Antibody Fv variants against a Bacillus subtilis EIIA domain

The target was the EIIA type-1 domain of the beta-glucoside-specific EIIBCA component of the Bacillus subtilis phosphotransferase system. Its site consisted of a largely hydrophobic patch of strands, bordered by polar and charged residues in the strands, loops and a short helix. All structures and outcomes were model predictions, and experiments might show otherwise.

Target sequence: DGVFSAGVMGKGFAIEPEEGEVVSPVRGSVTTIFKTKHAIGITSDQGAEILIHIGLDTVKLEGQWFTAHIKEGDKVAPGDPLVSFDLEQIKAAGYDVITPVIVTN

Starting design: VH: EVQLVQSGAEVKKPGSSVKVSCKASGGKFIVSTFSWVRQAPGQGLEWMGGIFVAFGETNYAQKFQGRVTITADESTSTAYMELSSLRSEDTAVYYCARQLIRMSPGDIVEVSWGQGTLVTVSS VL: NFMLTQPHSVSESPGKTVTISCTRSSGNIGDAYVYWYQQRPGSAPTTVIYRNNQRASGVPDRFSGSIDSSSNSASLTISGLKTEDEADYYCQSSSSGGSRPVFGGGTKLTVL

Predicted complex (target, then binder):
Amino acid sequence: DGVFSAGVMGKGFAIEPEEGEVVSPVRGSVTTIFKTKHAIGITSDQGAEILIHIGLDTVKLEGQWFTAHIKEGDKVAPGDPLVSFDLEQIKAAGYDVITPVIVTN
Amino acid sequence: EVQLVQSGAEVKKPGSSVKVSCKASGGKFIVSTFSWVRQAPGQGLEWMGGIFVAFGETNYAQKFQGRVTITADESTSTAYMELSSLRSEDTAVYYCARQLIRMSPGDIVEVSWGQGTLVTVSS
Amino acid sequence: NFMLTQPHSVSESPGKTVTISCTRSSGNIGDAYVYWYQQRPGSAPTTVIYRNNQRASGVPDRFSGSIDSSSNSASLTISGLKTEDEADYYCQSSSSGGSRPVFGGGTKLTVL
């Protein structure tokens, strides 16, 4: 699929969420939560730098239908909730919810 | 530390297009956002649009929607802004500005500015 | 959306303290980070303050930023004013959702 615009497809994957929640894939620290809450940065305990982007072009929603459960500096473990979103409303507004996850280092 | 070097000044005729480049040094290009901000003579700063490089995600000011295209090329660490259908009121200095997405606790997330590119639109 | 209002100009003598205000017209100033940029004549802007109150690399500690929720404003304070501080100063915030930068109109600082 065409979910990675950075041109390096071997450094990540994409998730098609069936539920309106994204959880941490690793044990680490939240380094960034965008004000729009559609993108999250996490650095794992082993130093992997991970970016998660919920949907495509969802920055344009201005945070509508996103709820963060973490803040910058929080410690997280695999499976901990990061962001909840209203999957049905986002799709109804015409946005794709496919969620790229990339390792940036 | 991060340096942004923009392409040189351009003189353009009304109705044409201009594409300004902004080459970044210092690494971490993929975890950057770039904004394009212009300044007409004697005026303040006006945001035109930006790009989140990692995902190619662009956002444009409504005033420029349809006339501006912002892109990034990871292989050359260069961001671009193209403005079409130029008019005399588009005469301005065009700046790129870069902000790093914090990925490490020690990352500095201050905004870096390019030197500016004068675009003059005249008949 | 909202506007950021700055005084058109301020002036003060060397050695004194000046404060430049940046007032948000609607919503809360604390909803997004505020940045301050310095622009000397003929030059590109440079960052003085990021994230409300953090000084950029190489910026003297006589520059400080603050947020005042009661007046819905941000302030840039320059103490020990020097003639080299003469410049235009811009505040910047972002839309309520955080996706779009909003600039103040700029303030010309004159050091007399």
């Amino acid at each position: 699929d065409g979910v990675f615009s950075a041109g390096v497809m071997g450094k990540g994957f994409a998730i098609e969420p069936e539920e309106g929640e994204v959880v941490s894939p690793v044990r680490g620290s939240v380094t960034t939560i965008f004000k729009t809450k559609h993108a999250i940065g996490i650095t794992s305990d082993q130093g992997a730098e991970i970016l998660i982007h919920i949907g495509l072009d969802t920055v344009k929603l201005e945070g509508q239908w996103f709820t963060a459960h973490i803040k910058e500096g929080d410690k997280v473990a695999p499976g901990d909730p990061l962001v909840s979103f209203d999957l049905e409303q986002i799709k109804a507004a015409g946005y794709d919810v496919i969620t790229p996850v990339i390792v940036t280092n | 530390e991060v340096q942004l070097v923009q392409s040189g000044a351009e003189v353009k005729k009304p109705g044409s297009s201009v594409k300004v480049s902004c080459k970044a040094s210092g690494g971490k290009f993929i975890v950057s956002t770039f904004s394009w901000v212009r300044q007409a003579p004697g005026q303040g700063l006006e945001w035109m649009g930006g790009i989140f490089v990692a995902f190619g995600e662009t956002n444009y000011a409504q005033k420029f929607q349809g006339r501006v295209t912002i892109t990034a090329d990871e292989s050359t660490s260069t961001a671009y802004m193209e403005l079409s259908s130029l008019r005399s009121e588009d005469t301005a200095v065009y700046y790129c500005a870069r902000q790093l997405i914090r990925m490490s606790p020690g990352d500095i997330v201050e905004v870096s500015w390019g030197q500016g590119t004068l675009v003059t639109v005249s008949s | 959306n909202f506007m950021l209002t700055q005084p058109h100009s301020v002036s003060e003598s060397p050695g004194k303290t000046v404060t430049i205000s940046c007032t948000r017209s609607s919503g809360n100033i604390g909803d997004a980070y505020v940045y301050w940029y310095q622009q000397r004549p003929g030059s590109a802007p440079t960052t003085v303050i990021y994230r409300n109150n953090q000084r950029a690399s190489g910026v003297p500690d006589r520059f400080s930023g603050s947020i005042d929720s009661s007046s819905n404003s941000a302030s840039l304070t320059i103490s020990g004013l020097k003639t080299e501080d003469e410049a235009d100063y811009y505040c910047q915030s972002s839309s309520s959702g955080g996706s779009r930068p909003v600039f103040g109109g700029g303030t010309k600082l004159t050091v007399l």

Binder residues carry the prefix H: (heavy chain) or L: (light chain), target residues carry none, and numbering is sequential along each chain. Each variant was ranked against the working design, the best up to that step.

Step 1 was L:Ser99→Gly, in CDR-L3, where the serine hydrogen-bonded to Glu62. Under this edit, predicted binding was essentially unaffected, and the serine stayed. Glycine only grazed Val59, while H:Lys28 gained a salt bridge to Glu49 and H:Glu57 lost its bond to His38. The gains and losses may have offset each other.

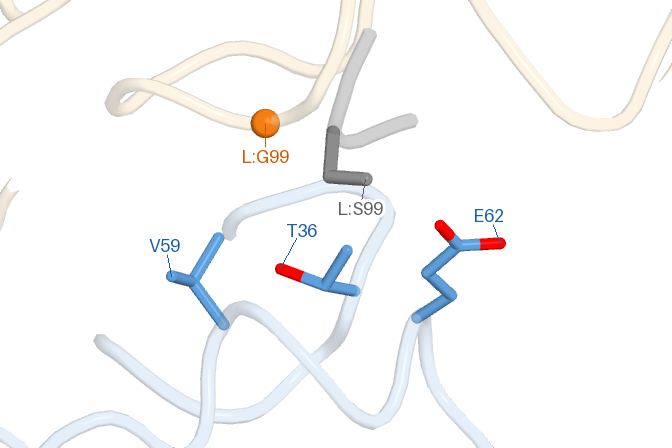
L:Ser99→Gly beside Thr36, Val59 and Glu62, with the old side chain gray, the new residue orange and target residues blue. Dashes in these pictures mark polar contacts in a single prediction; the discussion ignores those that don't recur across predictions.

Step 2, L:Ser95→Asp, replaced another CDR-L3 serine bonded to Glu62. In this model, the edit appeared to leave the binder worse at binding, and it was dropped. Aspartate put a negative charge near Glu62 in place of a hydrogen-bond donor, making repulsion the likely cause.

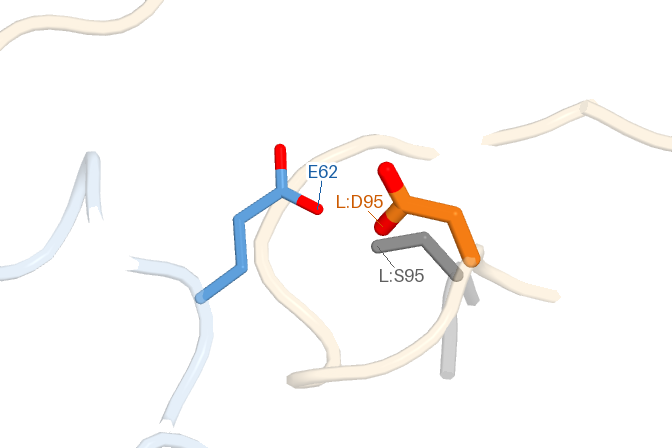
L:Ser95→Asp beside Glu62.

Step 3 was H:Ala54→Gln, in CDR-H2, where alanine lightly touched Leu51 and Ile102. In this variant, predicted recognition of the target was far poorer than in the working design, so alanine stayed. No reliable bound arrangement emerged. Glutamine may have been too large or too polar for this hydrophobic spot.

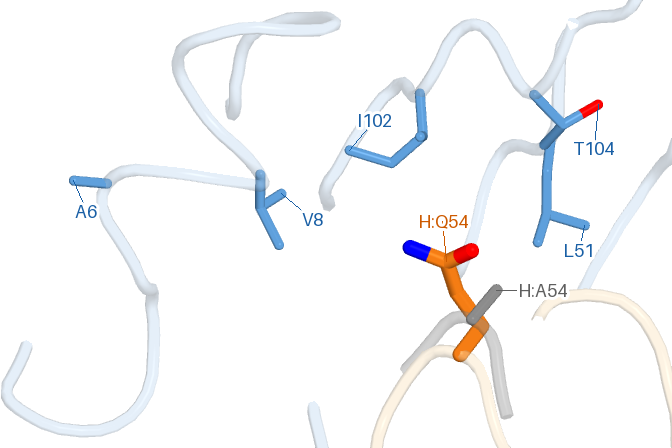
H:Ala54→Gln with Ala6, Val8, Leu51, Ile102 and Thr104.

Step 4 combined H:Phe52→Tyr + H:Ala54→Met + H:Met103→Ser. Near H:Ala54, the phenylalanine lay against Phe34, Leu51 and His53, while the CDR-H3 methionine covered Gly41, Glu49, Ile50 and Leu51. Under these edits, predicted binding was far worse, and none was kept. The complex could not be modelled with confidence. Crowding in CDR-H2 and loss of methionine packing were both plausible, but could not be separated.

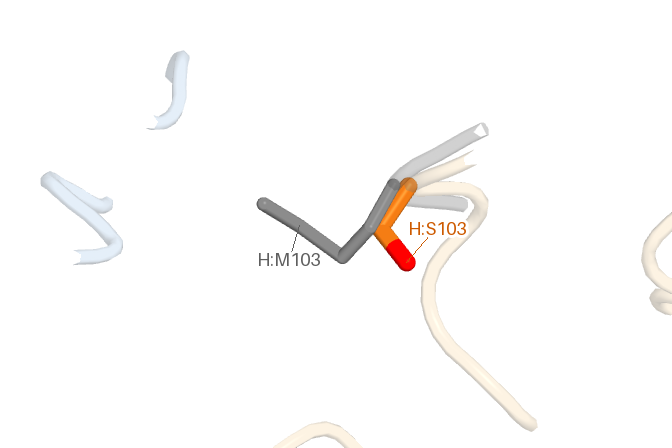
H:Met103→Ser, with the old binder laid onto the new pose and no target residue close enough to draw.

Step 5 paired H:Val31→Thr + H:Ser104→Arg. The CDR-H1 valine rested on Thr104, and the CDR-H3 serine hydrogen-bonded to Glu49. In this model, the pair appeared to improve binding, and it entered the working design. Threonine kept the Thr104 contact, while arginine formed a salt bridge with Glu49 and bonded to the Gly47 backbone. H:Lys28 also paired with Glu49. Charge complementarity probably helped, although this step isolated neither edit.

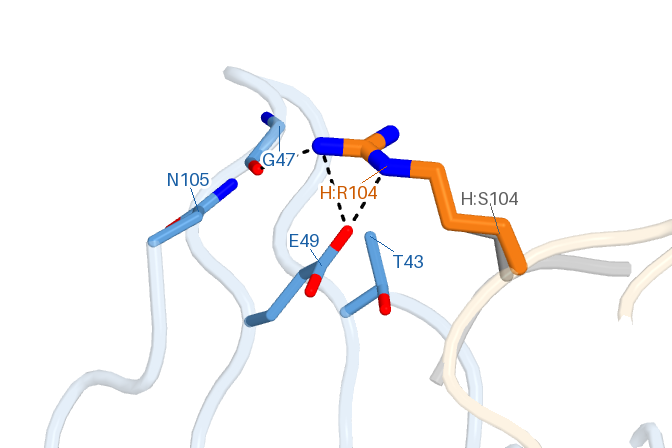
H:Ser104→Arg with Thr43, Gly47, Glu49 and Asn105.

Step 6, L:Ala32→Asn, changed a CDR-L1 residue with no lasting target contact. In this variant, predicted recognition improved, and the edit was carried forward. Asparagine merely brushed Lys35. Glu62 gained a bond from the L:Ser96 backbone but lost its links to L:Gly98 and L:Arg100, so the contacts did not explain the gain.

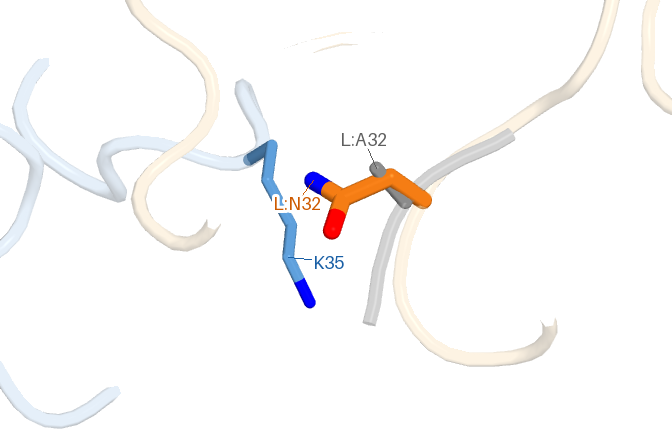
L:Ala32→Asn beside Lys35.

Step 7 was H:Arg102→Pro, in CDR-H3, where the backbone hydrogen-bonded to Thr31 and Thr32. Under this edit, computed binding was about the same, and the working design stood. Proline preserved those bonds, suggesting that this position worked mainly through its backbone.

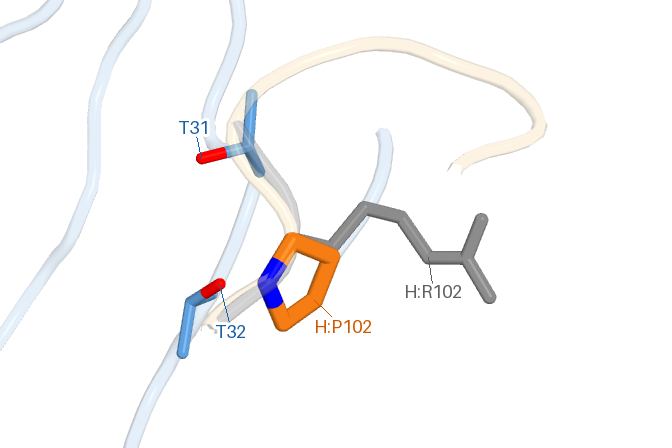
H:Arg102→Pro beside Thr31 and Thr32.

Step 8 joined H:Arg102→Pro + L:Ser99→Gly. The arginine backbone still held Thr31 and Thr32, while the serine touched Val59 and bonded to Glu62 through both side chain and backbone. In this model, the pair appeared to leave binding no better or worse, and it was not adopted. The backbone bonds survived, and L:Gly98 and L:Arg100 regained Glu62, perhaps balancing the loss of the serine hydroxyl and of the H:Lys28 salt bridge to Glu49.

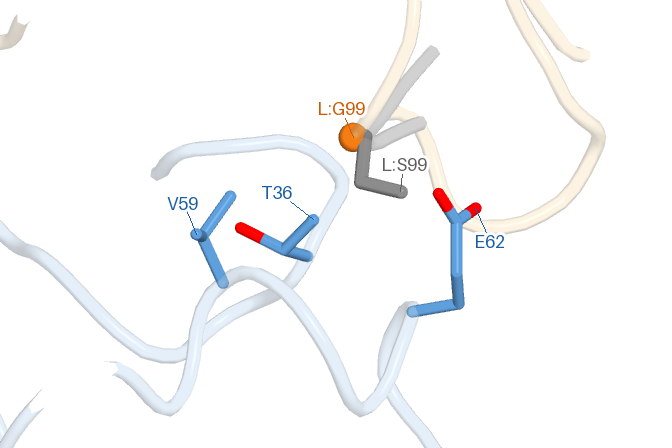
L:Ser99→Gly with Thr36, Val59 and Glu62.

Step 9 comprised H:Arg102→Pro + L:Ser96→Glu + L:Ser99→Gly, extending that pair to a CDR-L3 serine whose backbone bonded to Glu62. In this variant, predicted recognition was slightly improved, and all three edits were carried forward. Proline bonded to Thr31 and leaned on Thr32, and the glutamate only skimmed Lys35 and Glu62. L:Gly98 and L:Arg100 again engaged Glu62, this time without loss of the H:Lys28 bridge. Comparison with step 8 pointed to L:Glu96 in this background, possibly acting through loop shape.

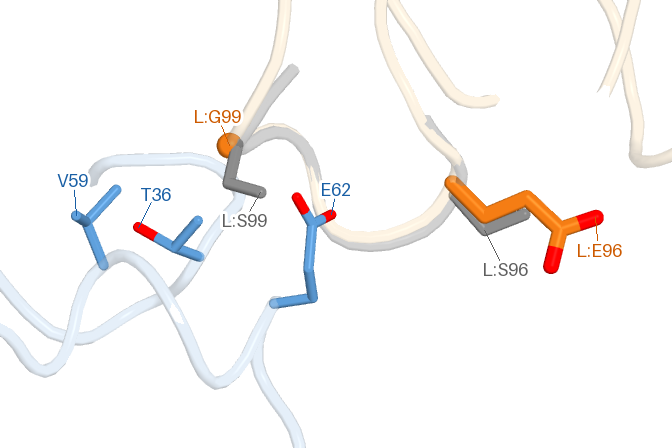
L:Ser99→Gly + L:Ser96→Glu with Thr36, Val59 and Glu62.

Step 10 was H:Ile101→Met + H:Arg104→Thr, both in CDR-H3. Isoleucine sat against Thr32 and Phe34, and arginine paired with Glu49. Under these edits, predicted binding was worse, and both were dropped. Methionine retained only Phe34, and threonine offered Glu49 a neutral hydrogen bond. Either the missing charge or the altered packing could have been responsible.

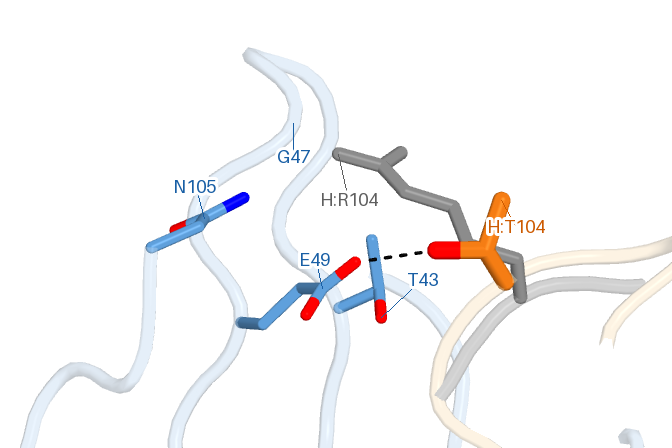
H:Arg104→Thr with Thr43, Gly47, Glu49 and Asn105.

Step 11 combined H:Phe52→Leu + L:Ser95→Asp. The ring contacted Phe34, Leu51 and His53, and the serine bonded to Glu62. In this model, the pair appeared to weaken binding, and it was set aside. The smaller leucine reached only Phe34, and aspartate again faced Glu62. Since aspartate alone had been unfavorable in step 2, the share owed to leucine remained uncertain.

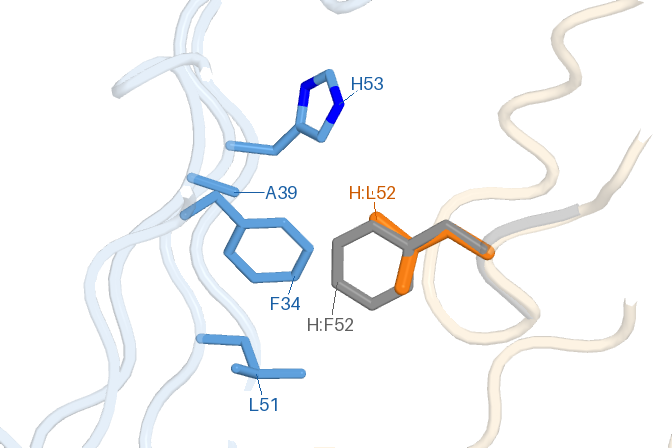
H:Phe52→Leu with Phe34, Ala39, Leu51 and His53.

Step 12, H:Gly106→Ser, altered a CDR-H3 residue that made no consistent target contact. In this variant, predicted recognition was poorer, and glycine stayed. Serine did not engage the target either, but H:Asn59 lost its packing against Val59, and L:Asp31 and L:Ser95 lost their bonds to Lys35 and Glu62, respectively. Glycine may have allowed a loop conformation that helped seat both chains.

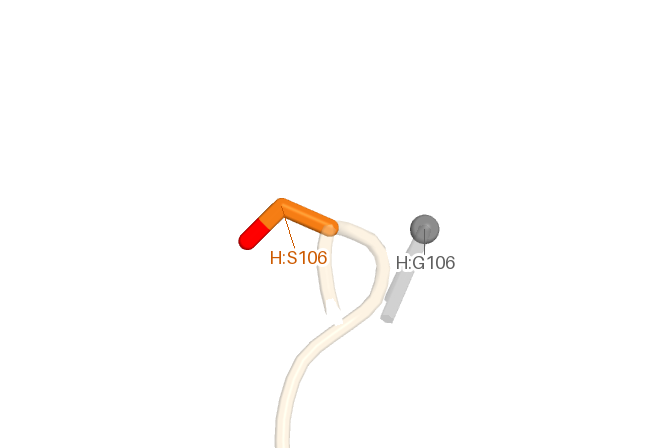
H:Gly106→Ser, with no target residue close enough to draw.

Step 13 paired H:Ile101→Thr + L:Arg51→His. Isoleucine touched Thr32 and Phe34, and the CDR-L2 arginine formed a salt bridge with Glu72. Under these edits, predicted binding was essentially unaffected, and the working design stood. Threonine, beta-branched like isoleucine, kept both contacts, whereas histidine lost Glu72. That salt bridge therefore seemed dispensable, at least in this combination.

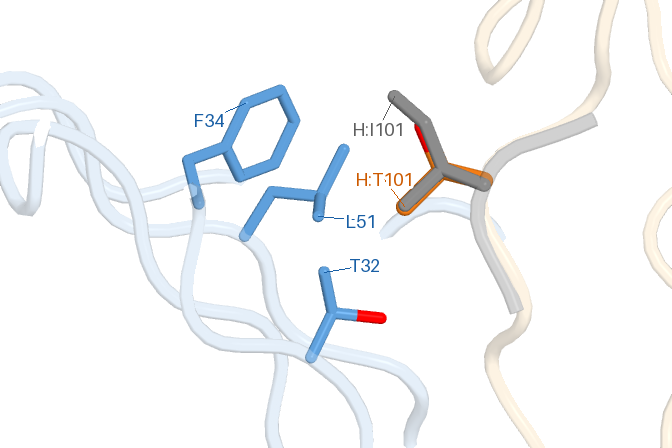
H:Ile101→Thr with Thr32, Phe34 and Leu51.

Step 14 comprised H:Lys28→Thr + H:Pro102→Lys + L:Asn32→Gly. The CDR-H1 lysine engaged Glu49 and Thr104, proline met Thr31 and Thr32, and asparagine grazed Lys35. In this model, the edits appeared to leave the binder worse at binding, and none was kept. H:Lys102 formed a salt bridge with Glu72 and L:Gly32 still brushed Lys35, but H:Thr28 made no stable contact. The binder shifted toward Ser5, Ala6 and Val8, and H:Glu57 lost its bonds to His38 and Thr58. Losing the H:Lys28 anchor may have contributed.

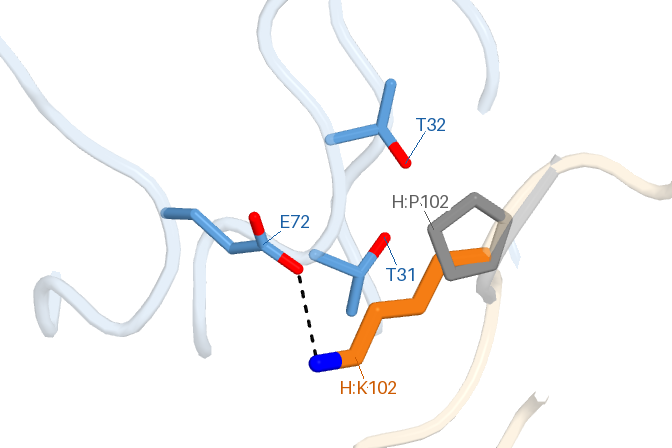
H:Pro102→Lys with Thr31, Thr32 and Glu72.

Step 15 was H:Thr31→Val + H:Pro102→Lys. The binder's threonine rested on Thr104, and its proline met the target's Thr31 and Thr32. In this variant, predicted recognition was poorer, and the pair was dropped. Valine kept Thr104 and lysine again reached Glu72, yet hydrogen bonds from H:Glu57 to His38 and from L:Ser95 to Glu62 disappeared. The new salt bridge apparently did not offset these losses, though neither edit could be blamed alone.

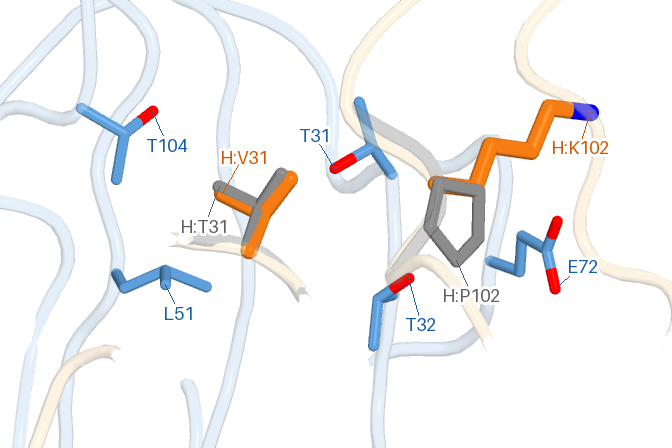
H:Pro102→Lys + H:Thr31→Val with Thr31, Thr32, Leu51, Glu72 and Thr104.

The step 9 variant ranked best overall, with a confidently modelled interface and far better predicted binding than the start. It carried H:Val31→Thr + H:Arg102→Pro + H:Ser104→Arg + L:Ala32→Asn + L:Ser96→Glu + L:Ser99→Gly.

Final design: VH: EVQLVQSGAEVKKPGSSVKVSCKASGGKFITSTFSWVRQAPGQGLEWMGGIFVAFGETNYAQKFQGRVTITADESTSTAYMELSSLRSEDTAVYYCARQLIPMRPGDIVEVSWGQGTLVTVSS VL: NFMLTQPHSVSESPGKTVTISCTRSSGNIGDNYVYWYQQRPGSAPTTVIYRNNQRASGVPDRFSGSIDSSSNSASLTISGLKTEDEADYYCQSSSEGGGRPVFGGGTKLTVL

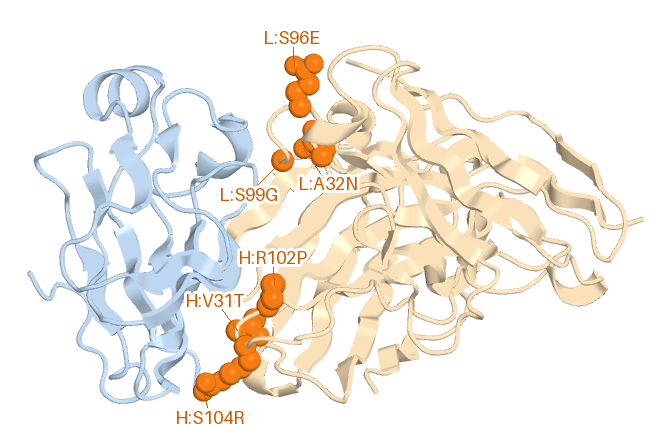
The whole final complex, with the target pale blue, the binder pale orange and side chains that differ from the start as orange spheres.

Overall, the predictions favored a hydrophobic center, with aromatic H:Phe52 and H:Phe55 and the long H:Met103 gathered around Leu51, a small residue at H:54, and a beta-branched one at H:101 against Thr32 and Phe34. Around it, they favored positive H:Lys28 and H:Arg104 facing Glu49, and the L:Ser95 hydroxyl, CDR-L3 backbone and L:Arg100 facing Glu62. H:Glu57, which like H:Phe55 was never varied, supplied hydrogen bonds to His38, His53 and the short helix. The predictions disfavored a negative charge at L:95, a bulky side chain at H:54 and serine in place of H:Gly106. Variants that replaced H:Phe52, H:Met103, H:Lys28 or H:Arg104, or put lysine at H:102, also ranked lower, though those edits were seen only in combinations.